Engineer: The target is a GOLD domain-containing protein from Christiangramia: MRTSLNLLFIALFVLMNVSCNEDDVETDCITGEVALIDKVEAPETAMVNETVSIDVTFLIKNTCGSFTDFKESSTEEGKIIEVLVAYFGCNCAQAIKKDTRTYEFTPRSAGVYQLNFRSSTNELITINIEVTEQS

The starting nanobody, numbered sequentially along its chain, is: EVQLVESGGGLVQPGGSLRLSCVGSGRVFSTQDLGWYRQAPGQEPEFLARIDPEGDTEYADSVKGRFTISRDLAKSTVYLQMDYLKPEDTAVYYCNAFDDRTRPEAWGQGTQVTVSS

Co-folded model of the target and the binder:
């Protein structure tokens, strides 16, 4: 009789604890990554002091993902641009979607500008833009 | 194993200031990009500020001049000083940390900032 009461009390306590765990799972589910780039659409030419707009289409792995920013870095081989995405949530439909965001820059001198978009771990999509003086 | 913990959020009146802190457990911040982001209900996450390993900073236009990112490498802490707060600054604020050799990036769990009179 005492053991049966203790088992019932323990079972009720365990059930209440399980209910609390659901909230913890949702609050802990934040991750980030560099997105895979599907395509980059850029002009071939531009003018000094005019903003250049480049459309970058990338993959988001599930319904919890969102674009956060473009990250630039400099190397000896030039500027590298990465698309950063973040995933907020634990209950995400596993459906790949595409998103397109615009990368902008304003060249201040004439020349050929090389922009390297990281399309995957070891791959770059290289864009060259010929920038000329405004006449 | 690697954890970031934000703190310093709360309720503040318009025009007020807050300083957010993000403490990294088991991380070496000197080699990492450190950033702050926020998300308001029903909106996408918004980049706010980043400080790179060289100490160079970048700010989103929406907060430039009002927000300042800084770090204390000895305490493994990155800060966001937020001045002249507005109701539209109400959001959950998140820090992150990463470098080229350690992916995926680490994120904190967020701290709520509410700007209301």
């Amino acid at each position: 009789m005492r053991t049966s009461l203790n088992l019932l009390f323990i079972a009720l306590f365990v059930l209440m604890n399980v209910s609390c765990n659901e909230d913890d799972v949702e609050t802990d589910c934040i991750t980030g990554e560099v997105a895979l780039i599907d395509k980059v659409e850029a002009p071939e030419t531009a003018m000094v002091n005019e903003t250049v707009s480049i459309d970058v289409t990338f993959l988001i792995k599930n319904t919890c993902g969102s674009f956060t920013d473009f990250k630039e870095s400099s190397t000896e081989e030039g500027k590298i641009i990465e698309v950063l995405v973040a995933y907020f949530g634990c209950n995400c439909a596993q459906a790949i979607k595409k998103d397109t965001r615009t990368y902008e820059f304003t060249p201040r001198s004439a020349g050929v500008y090389q922009l390297n978009f990281r399309s995957s771990t070891n791959e770059l999509i290289t864009i060259n833009i010929e920038v000329t003086e405004q006449s | 194993e690697v954890q970031l913990v934000e703190s310093g959020g709360g309720l503040v009146q318009p025009g007020g200031s807050l300083r957010l802190s993000c403490v990294g457990s088991g991380r070496v911040f000197s080699t990492q990009d450190l950033g702050w982001y926020r998300q308001a209900p029903g909106q996408e996450p918004e980049f706010l500020a980043r400080i790179d390993p060289e100490g160079d900073t970048e700010y989103a236009d929406s907060v430039k001049g009002r927000f300042t990112i800084s770090r204390d490498l000895a305490k493994s802490t990155v800060y966001l000083q937020m001045d002249y707060l507005k109701p539209e600054d109400t959001a959950v604020y998140y820090c992150n940390a990463f470098d080229d050799r350690t992916r995926p990036e680490a994120w904190g769990q967020g701290t709520q900032v509410t700007v209301s009179s």

Analyst: Every structure and every effect on binding here is a computed prediction, not a measurement.

Engineer: The first round makes D56S+E105I in the nanobody. What happens?

Analyst: Predicted affinity is much lower. Asp56, in CDR2, has no consistent contact with the target, while Glu105, in CDR3, rests against the target's Gly32. The double mutant has no reliable placement, and this round cannot separate the two mutations.

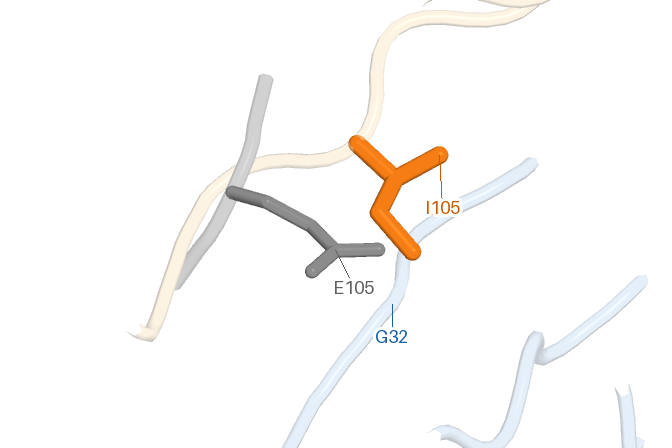
E105I near the target's Gly32, with the old side chain gray, the new one orange and target residues blue. Throughout, dashed lines are the polar contacts of just the one model drawn; some don't hold up in repeat predictions, and the text doesn't count them.

Engineer: What about E105I alone?

Analyst: That is also a large predicted loss. Replacing the acid beside the target's Gly32 with a branched hydrocarbon is enough to leave the binding position uncertain, without any change at Asp56.

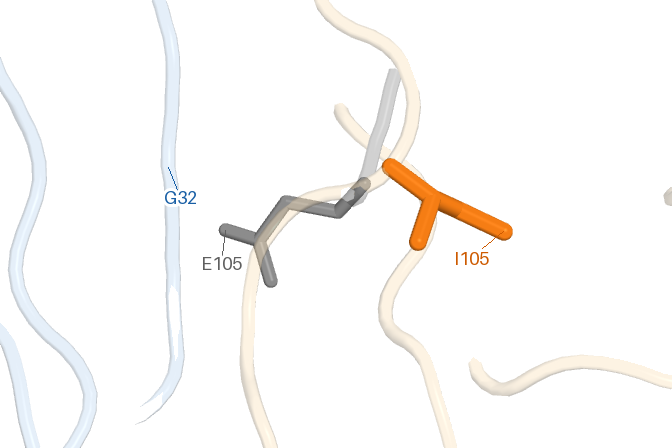
E105I overlaid on the earlier design's pose, with the target's Gly32.

Engineer: And R50Y+E105L?

Analyst: The modelled interaction gets far weaker, with no dependable pose. Arg50, in CDR2, forms a salt bridge with the target's Asp69, which a neutral tyrosine cannot reproduce. That may contribute, but position 105 changes too.

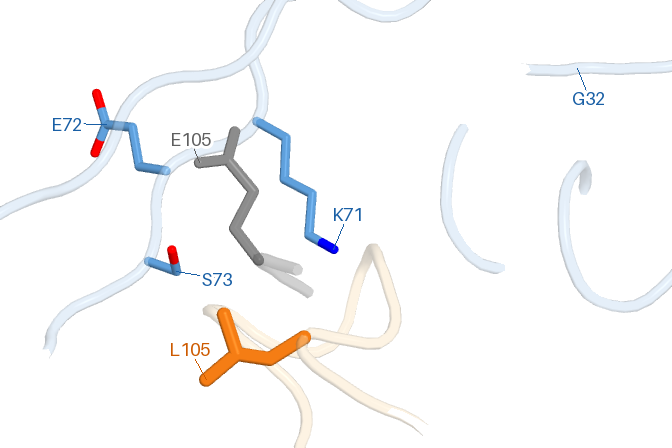
E105L with the target's Gly32, Lys71, Glu72 and Ser73.

Engineer: How does D33W, in CDR1, fare?

Analyst: It is expected to reduce affinity sharply. The nanobody's Asp33 lies against the target's Lys71 and pairs with its charge. Tryptophan removes the acid and adds bulk, and either could explain why the complex no longer settles into a clear arrangement.

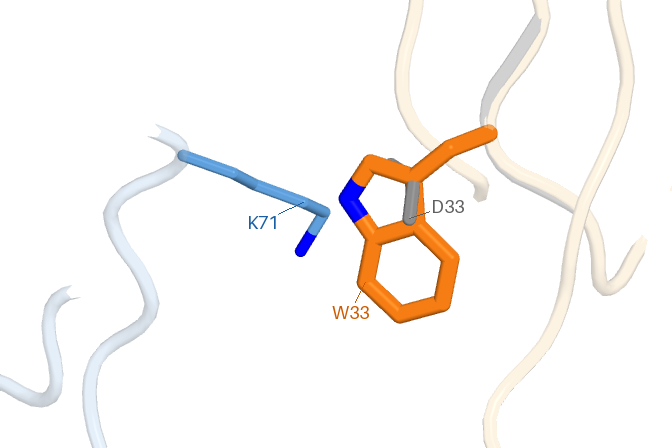
D33W superimposed on the earlier design's pose, with the target's Lys71.

Engineer: What does reversing a charge with E105R do?

Analyst: It brings a large predicted loss, again without a trustworthy pose, so the starting design remains the baseline. Glu105 has no salt bridge to lose, and its contact with the target's Gly32 doesn't explain the sensitivity.

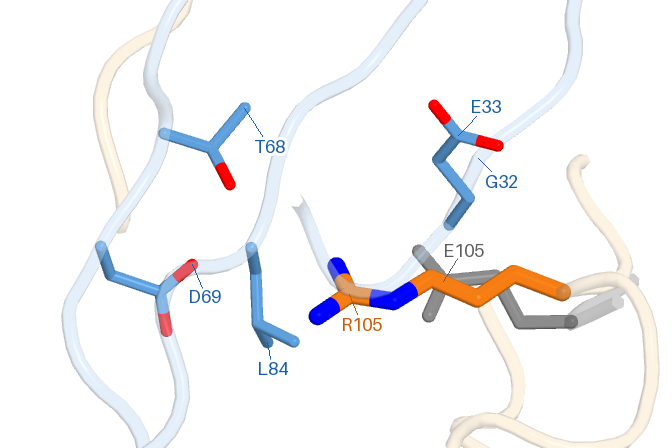
E105R overlaid on the earlier design's pose, with the target's Gly32, Glu33, Thr68, Asp69 and Leu84.

Engineer: Next is P104K, one position earlier in CDR3.

Analyst: Predicted affinity is much higher, and this becomes the baseline. Pro104 only grazes the target's Gly32, and lysine only grazes Gly32 and Glu33. The bigger change is next door, where the nanobody's Arg103 now lies against the target's Val34 and forms a backbone hydrogen bond with it, despite nearing the like-charged Arg118. Proline restricts the backbone, so removing it plausibly lets CDR3 align with this target strand.

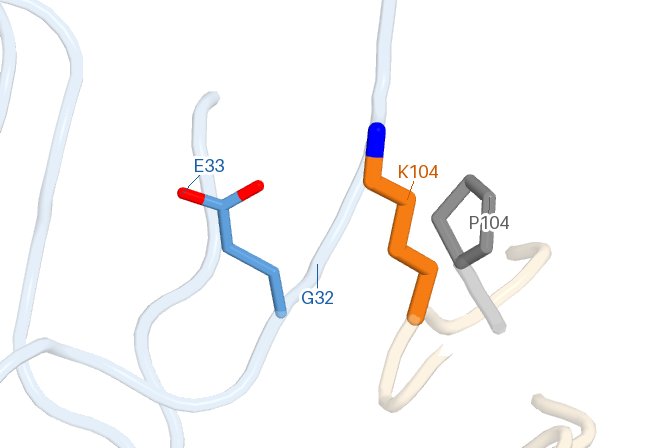
P104K with the target's Gly32 and Glu33.

Engineer: With Lys104 in place, what does E105L give?

Analyst: The modelled interaction becomes much weaker. In this baseline, Glu105 hydrogen-bonds backbone to backbone with the target's Gly32 and touches Gly32 and Leu84. Leucine keeps only the Gly32 packing, and Arg103 loses its bond to Val34 as well. The loop's pairing with the strand seems to come undone.

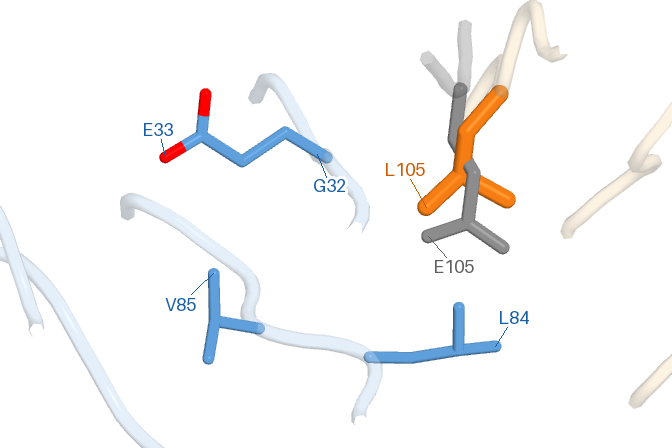
E105L with the target's Gly32, Glu33, Leu84 and Val85.

Engineer: And an aromatic ring there, E105Y?

Analyst: That is expected to reduce affinity greatly. Tyrosine touches the target's Gly32, Glu33 and Leu84, but the backbone bond to Gly32 disappears, and the nanobody's Phe98 comes off Leu84. The extra packing apparently cannot make up for those losses.

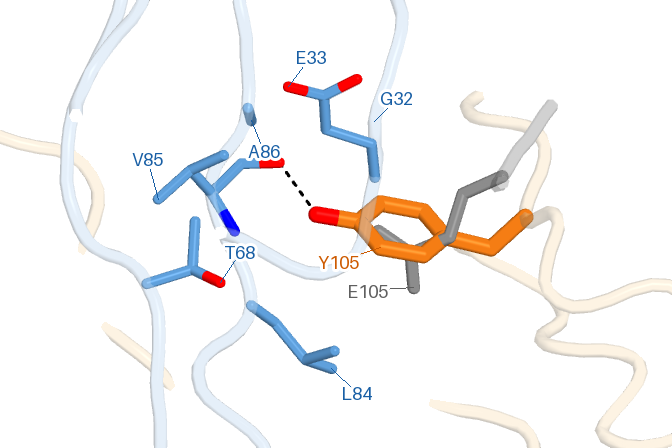
E105Y with the target's Gly32, Glu33, Thr68, Leu84, Val85 and Ala86.

Engineer: What if they go in as a pair, K104R+E105Y?

Analyst: It is a predicted loss against the baseline, though a milder one. Like lysine, Arg104 just brushes the target's Gly32 and Glu33. This time Tyr105 keeps the Gly32 backbone bond and touches Gly32, Lys71 and Leu84, but Arg103 loses both its bond and its packing with Val34. Keeping just one end of the pairing seems insufficient.

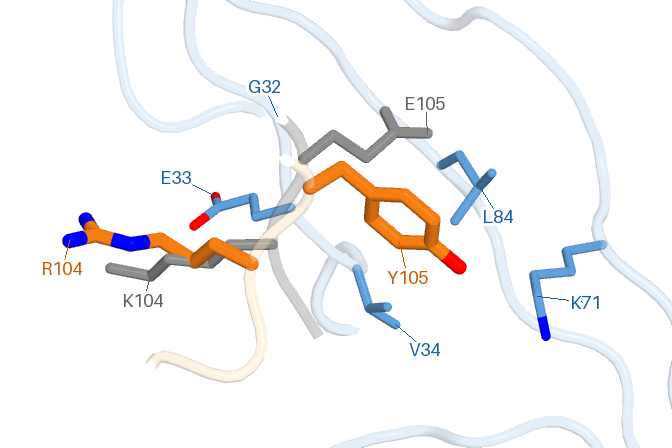
K104R+E105Y with the target's Gly32, Glu33, Val34, Lys71 and Leu84.

Engineer: How about F98L, near the start of CDR3?

Analyst: It is expected to enhance affinity, and it joins Lys104 in the baseline. Phe98 sits against the target's Val34, Lys71 and Leu84. The smaller leucine keeps Val34 and Lys71, and Glu105 also lets go of Leu84. Meanwhile Lys104 gains a salt bridge with the target's Glu33, although it approaches the positive Lys61. Less bulk may allow the loop to shift into that charge pair.

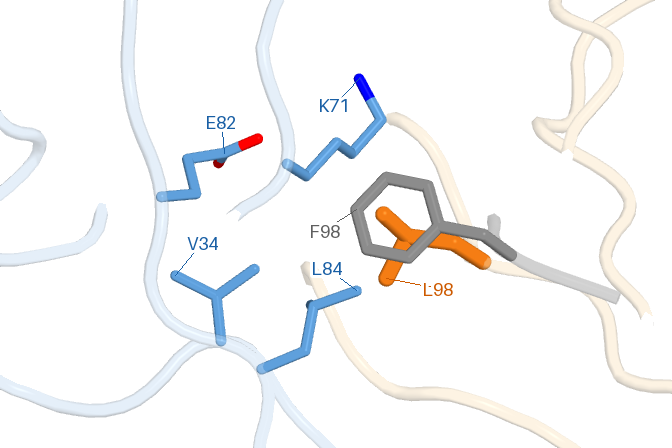
F98L with the target's Val34, Lys71, Glu82 and Leu84.

Engineer: What happens with R103G?

Analyst: Predicted affinity falls steeply, and the nanobody has no well-defined placement. Besides its backbone bond and packing with the target's Val34, Arg103 has a salt bridge with Glu82, while lying near the positive Lys71 and Arg118. Glycine removes the whole side chain and makes the backbone more flexible, which could destabilize the pairing.

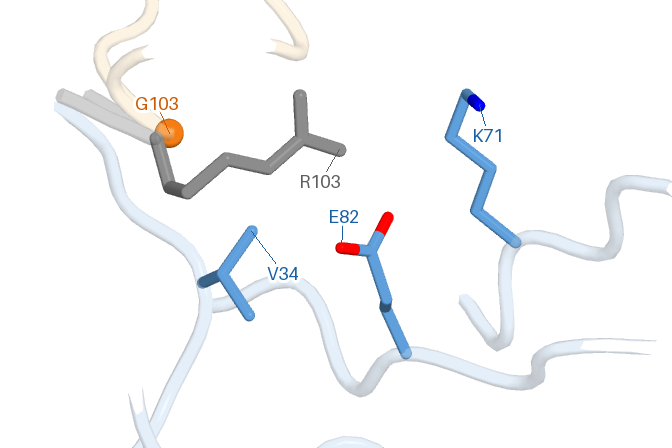
R103G with the target's Val34, Lys71 and Glu82.

Engineer: And a large side chain instead, R103Y?

Analyst: The modelled interaction is far weaker here too, with no convincing pose. Tyrosine cannot form the salt bridge with the target's Glu82, and its long, rigid ring may fit poorly by Val34. Simply having a side chain is not enough.

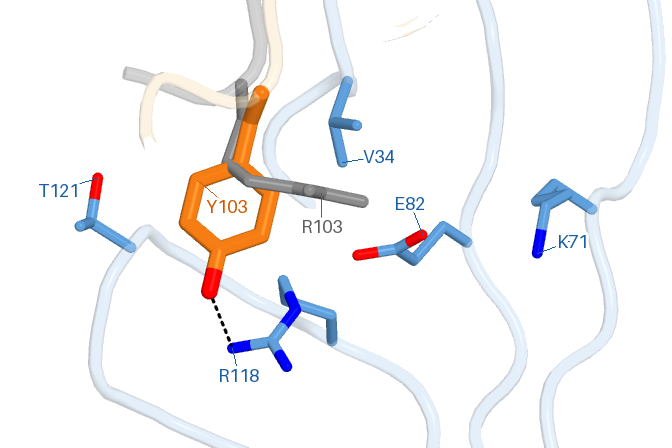
R103Y with the target's Val34, Lys71, Glu82, Arg118 and Thr121.

Engineer: What comes of R103L+E105I?

Analyst: This is a predicted gain, and both mutations enter the baseline. Leu103 keeps the backbone bond and packing with the target's Val34 and now rests on Arg118 and Thr121. It gives up the Glu82 salt bridge but also sheds the like-charge encounters with Lys71 and Arg118. Ile105 keeps the Gly32 bond and extends its packing to Glu33 and Leu84. One possible cost is that the nanobody's Asp100 now sits near the acidic Glu82.

Engineer: How does that square with E105I earlier?

Analyst: That was in a loop still carrying Pro104, Phe98 and Arg103. Branched isoleucine favors strand conformations, so it may suit a loop already paired with the target. Neither mutation appears alone on this background, so the credit stays with the pair.

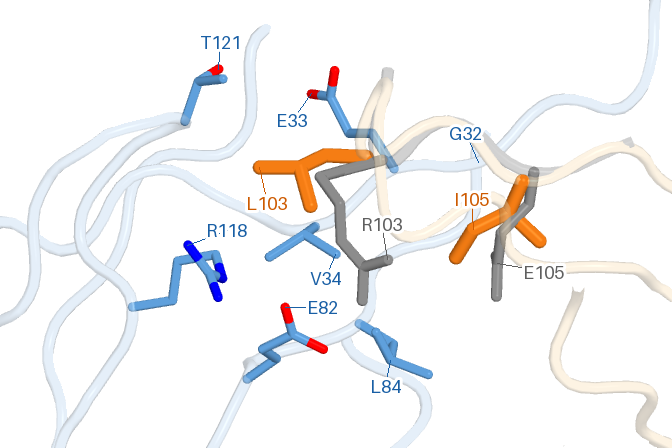
R103L+E105I with the target's Gly32, Glu33, Val34, Glu82, Leu84, Arg118 and Thr121.

Engineer: Then what does L103H do?

Analyst: Predicted affinity is essentially unchanged, and Leu103 stays. Histidine makes the same backbone bond with the target's Val34 and the same contacts with Val34, Arg118 and Thr121. With Ile105 present, a medium-sized side chain seems adequate here, whether or not it is polar.

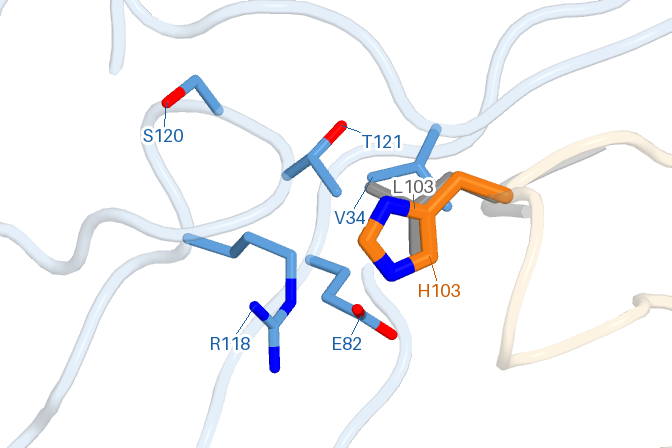
L103H with the target's Val34, Glu82, Arg118, Ser120 and Thr121.

Engineer: And R50D+R101A, both in the nanobody?

Analyst: Together they are expected to reduce affinity substantially. Arg50 pairs with the target's Asp69 and leans on Lys71, whereas Asp50 forms a salt bridge with Lys71 instead. Position 101, in CDR3, only skims Thr121 either way. In the framework, Phe47 loses the target's Asp69, and Pro45 and Trp107 lose Phe88. Switching charge partners may displace that face, although R50D is not isolated.

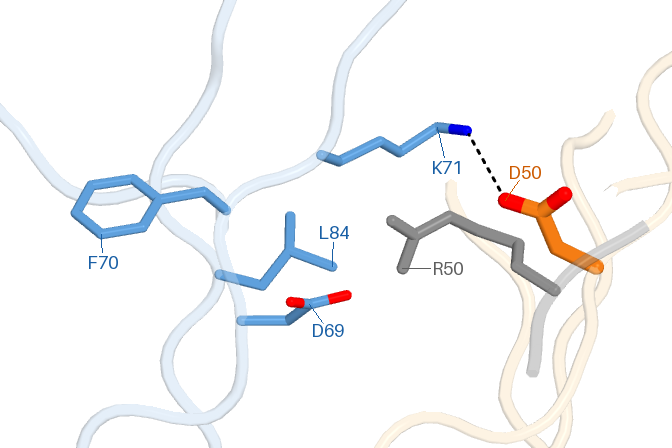
R50D with the target's Asp69, Phe70, Lys71 and Leu84.

Engineer: Which design is best overall?

Analyst: The one carrying F98L+R103L+P104K+E105I, with a confidently modelled interface and much higher predicted affinity than the start: EVQLVESGGGLVQPGGSLRLSCVGSGRVFSTQDLGWYRQAPGQEPEFLARIDPEGDTEYADSVKGRFTISRDLAKSTVYLQMDYLKPEDTAVYYCNALDDRTLKIAWGQGTQVTVSS

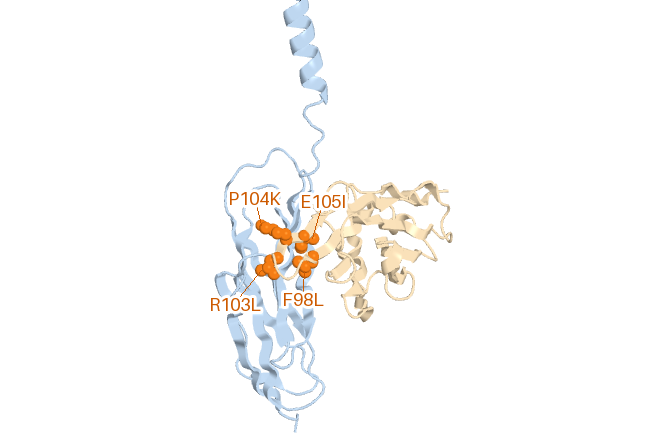
The final complex, with the target pale blue, the nanobody pale orange and the side chains that differ from the start as orange spheres.

Engineer: So what does this target want from a binder?

Analyst: The predictions favor a CDR3 that pairs with the target's strand, through backbone hydrogen bonds from position 103 to Val34 and from 105 to Gly32. They favor leucine or histidine at 103, combined with isoleucine at 105 reaching the target's Leu84. Between them, lysine is preferred to proline and can pair with the target's Glu33. At 98, leucine is preferred to phenylalanine beside the target's Lys71.

The favored design also keeps the nanobody's Asp33 opposite Lys71, Arg50 opposite Asp69, and Glu44 opposite the target's Arg101. Its framework supplies largely aromatic packing: Tyr37 and Phe47 meet the target's Asp69, with Tyr37 hydrogen-bonding to it, while Pro45, Tyr94 and Trp107 gather around Phe88. Apart from Asp33 and Arg50, these supporting positions go unvaried, so their importance is inferred from contacts.

The predictions argue against tryptophan at 33, glycine or tyrosine at 103, and probably the loss of arginine at 50. Position 105 depends on context, since every replacement there is a predicted loss except isoleucine alongside Leu98, Leu103 and Lys104. Above all, they disfavor extra side-chain contact that comes at the expense of the backbone pairing.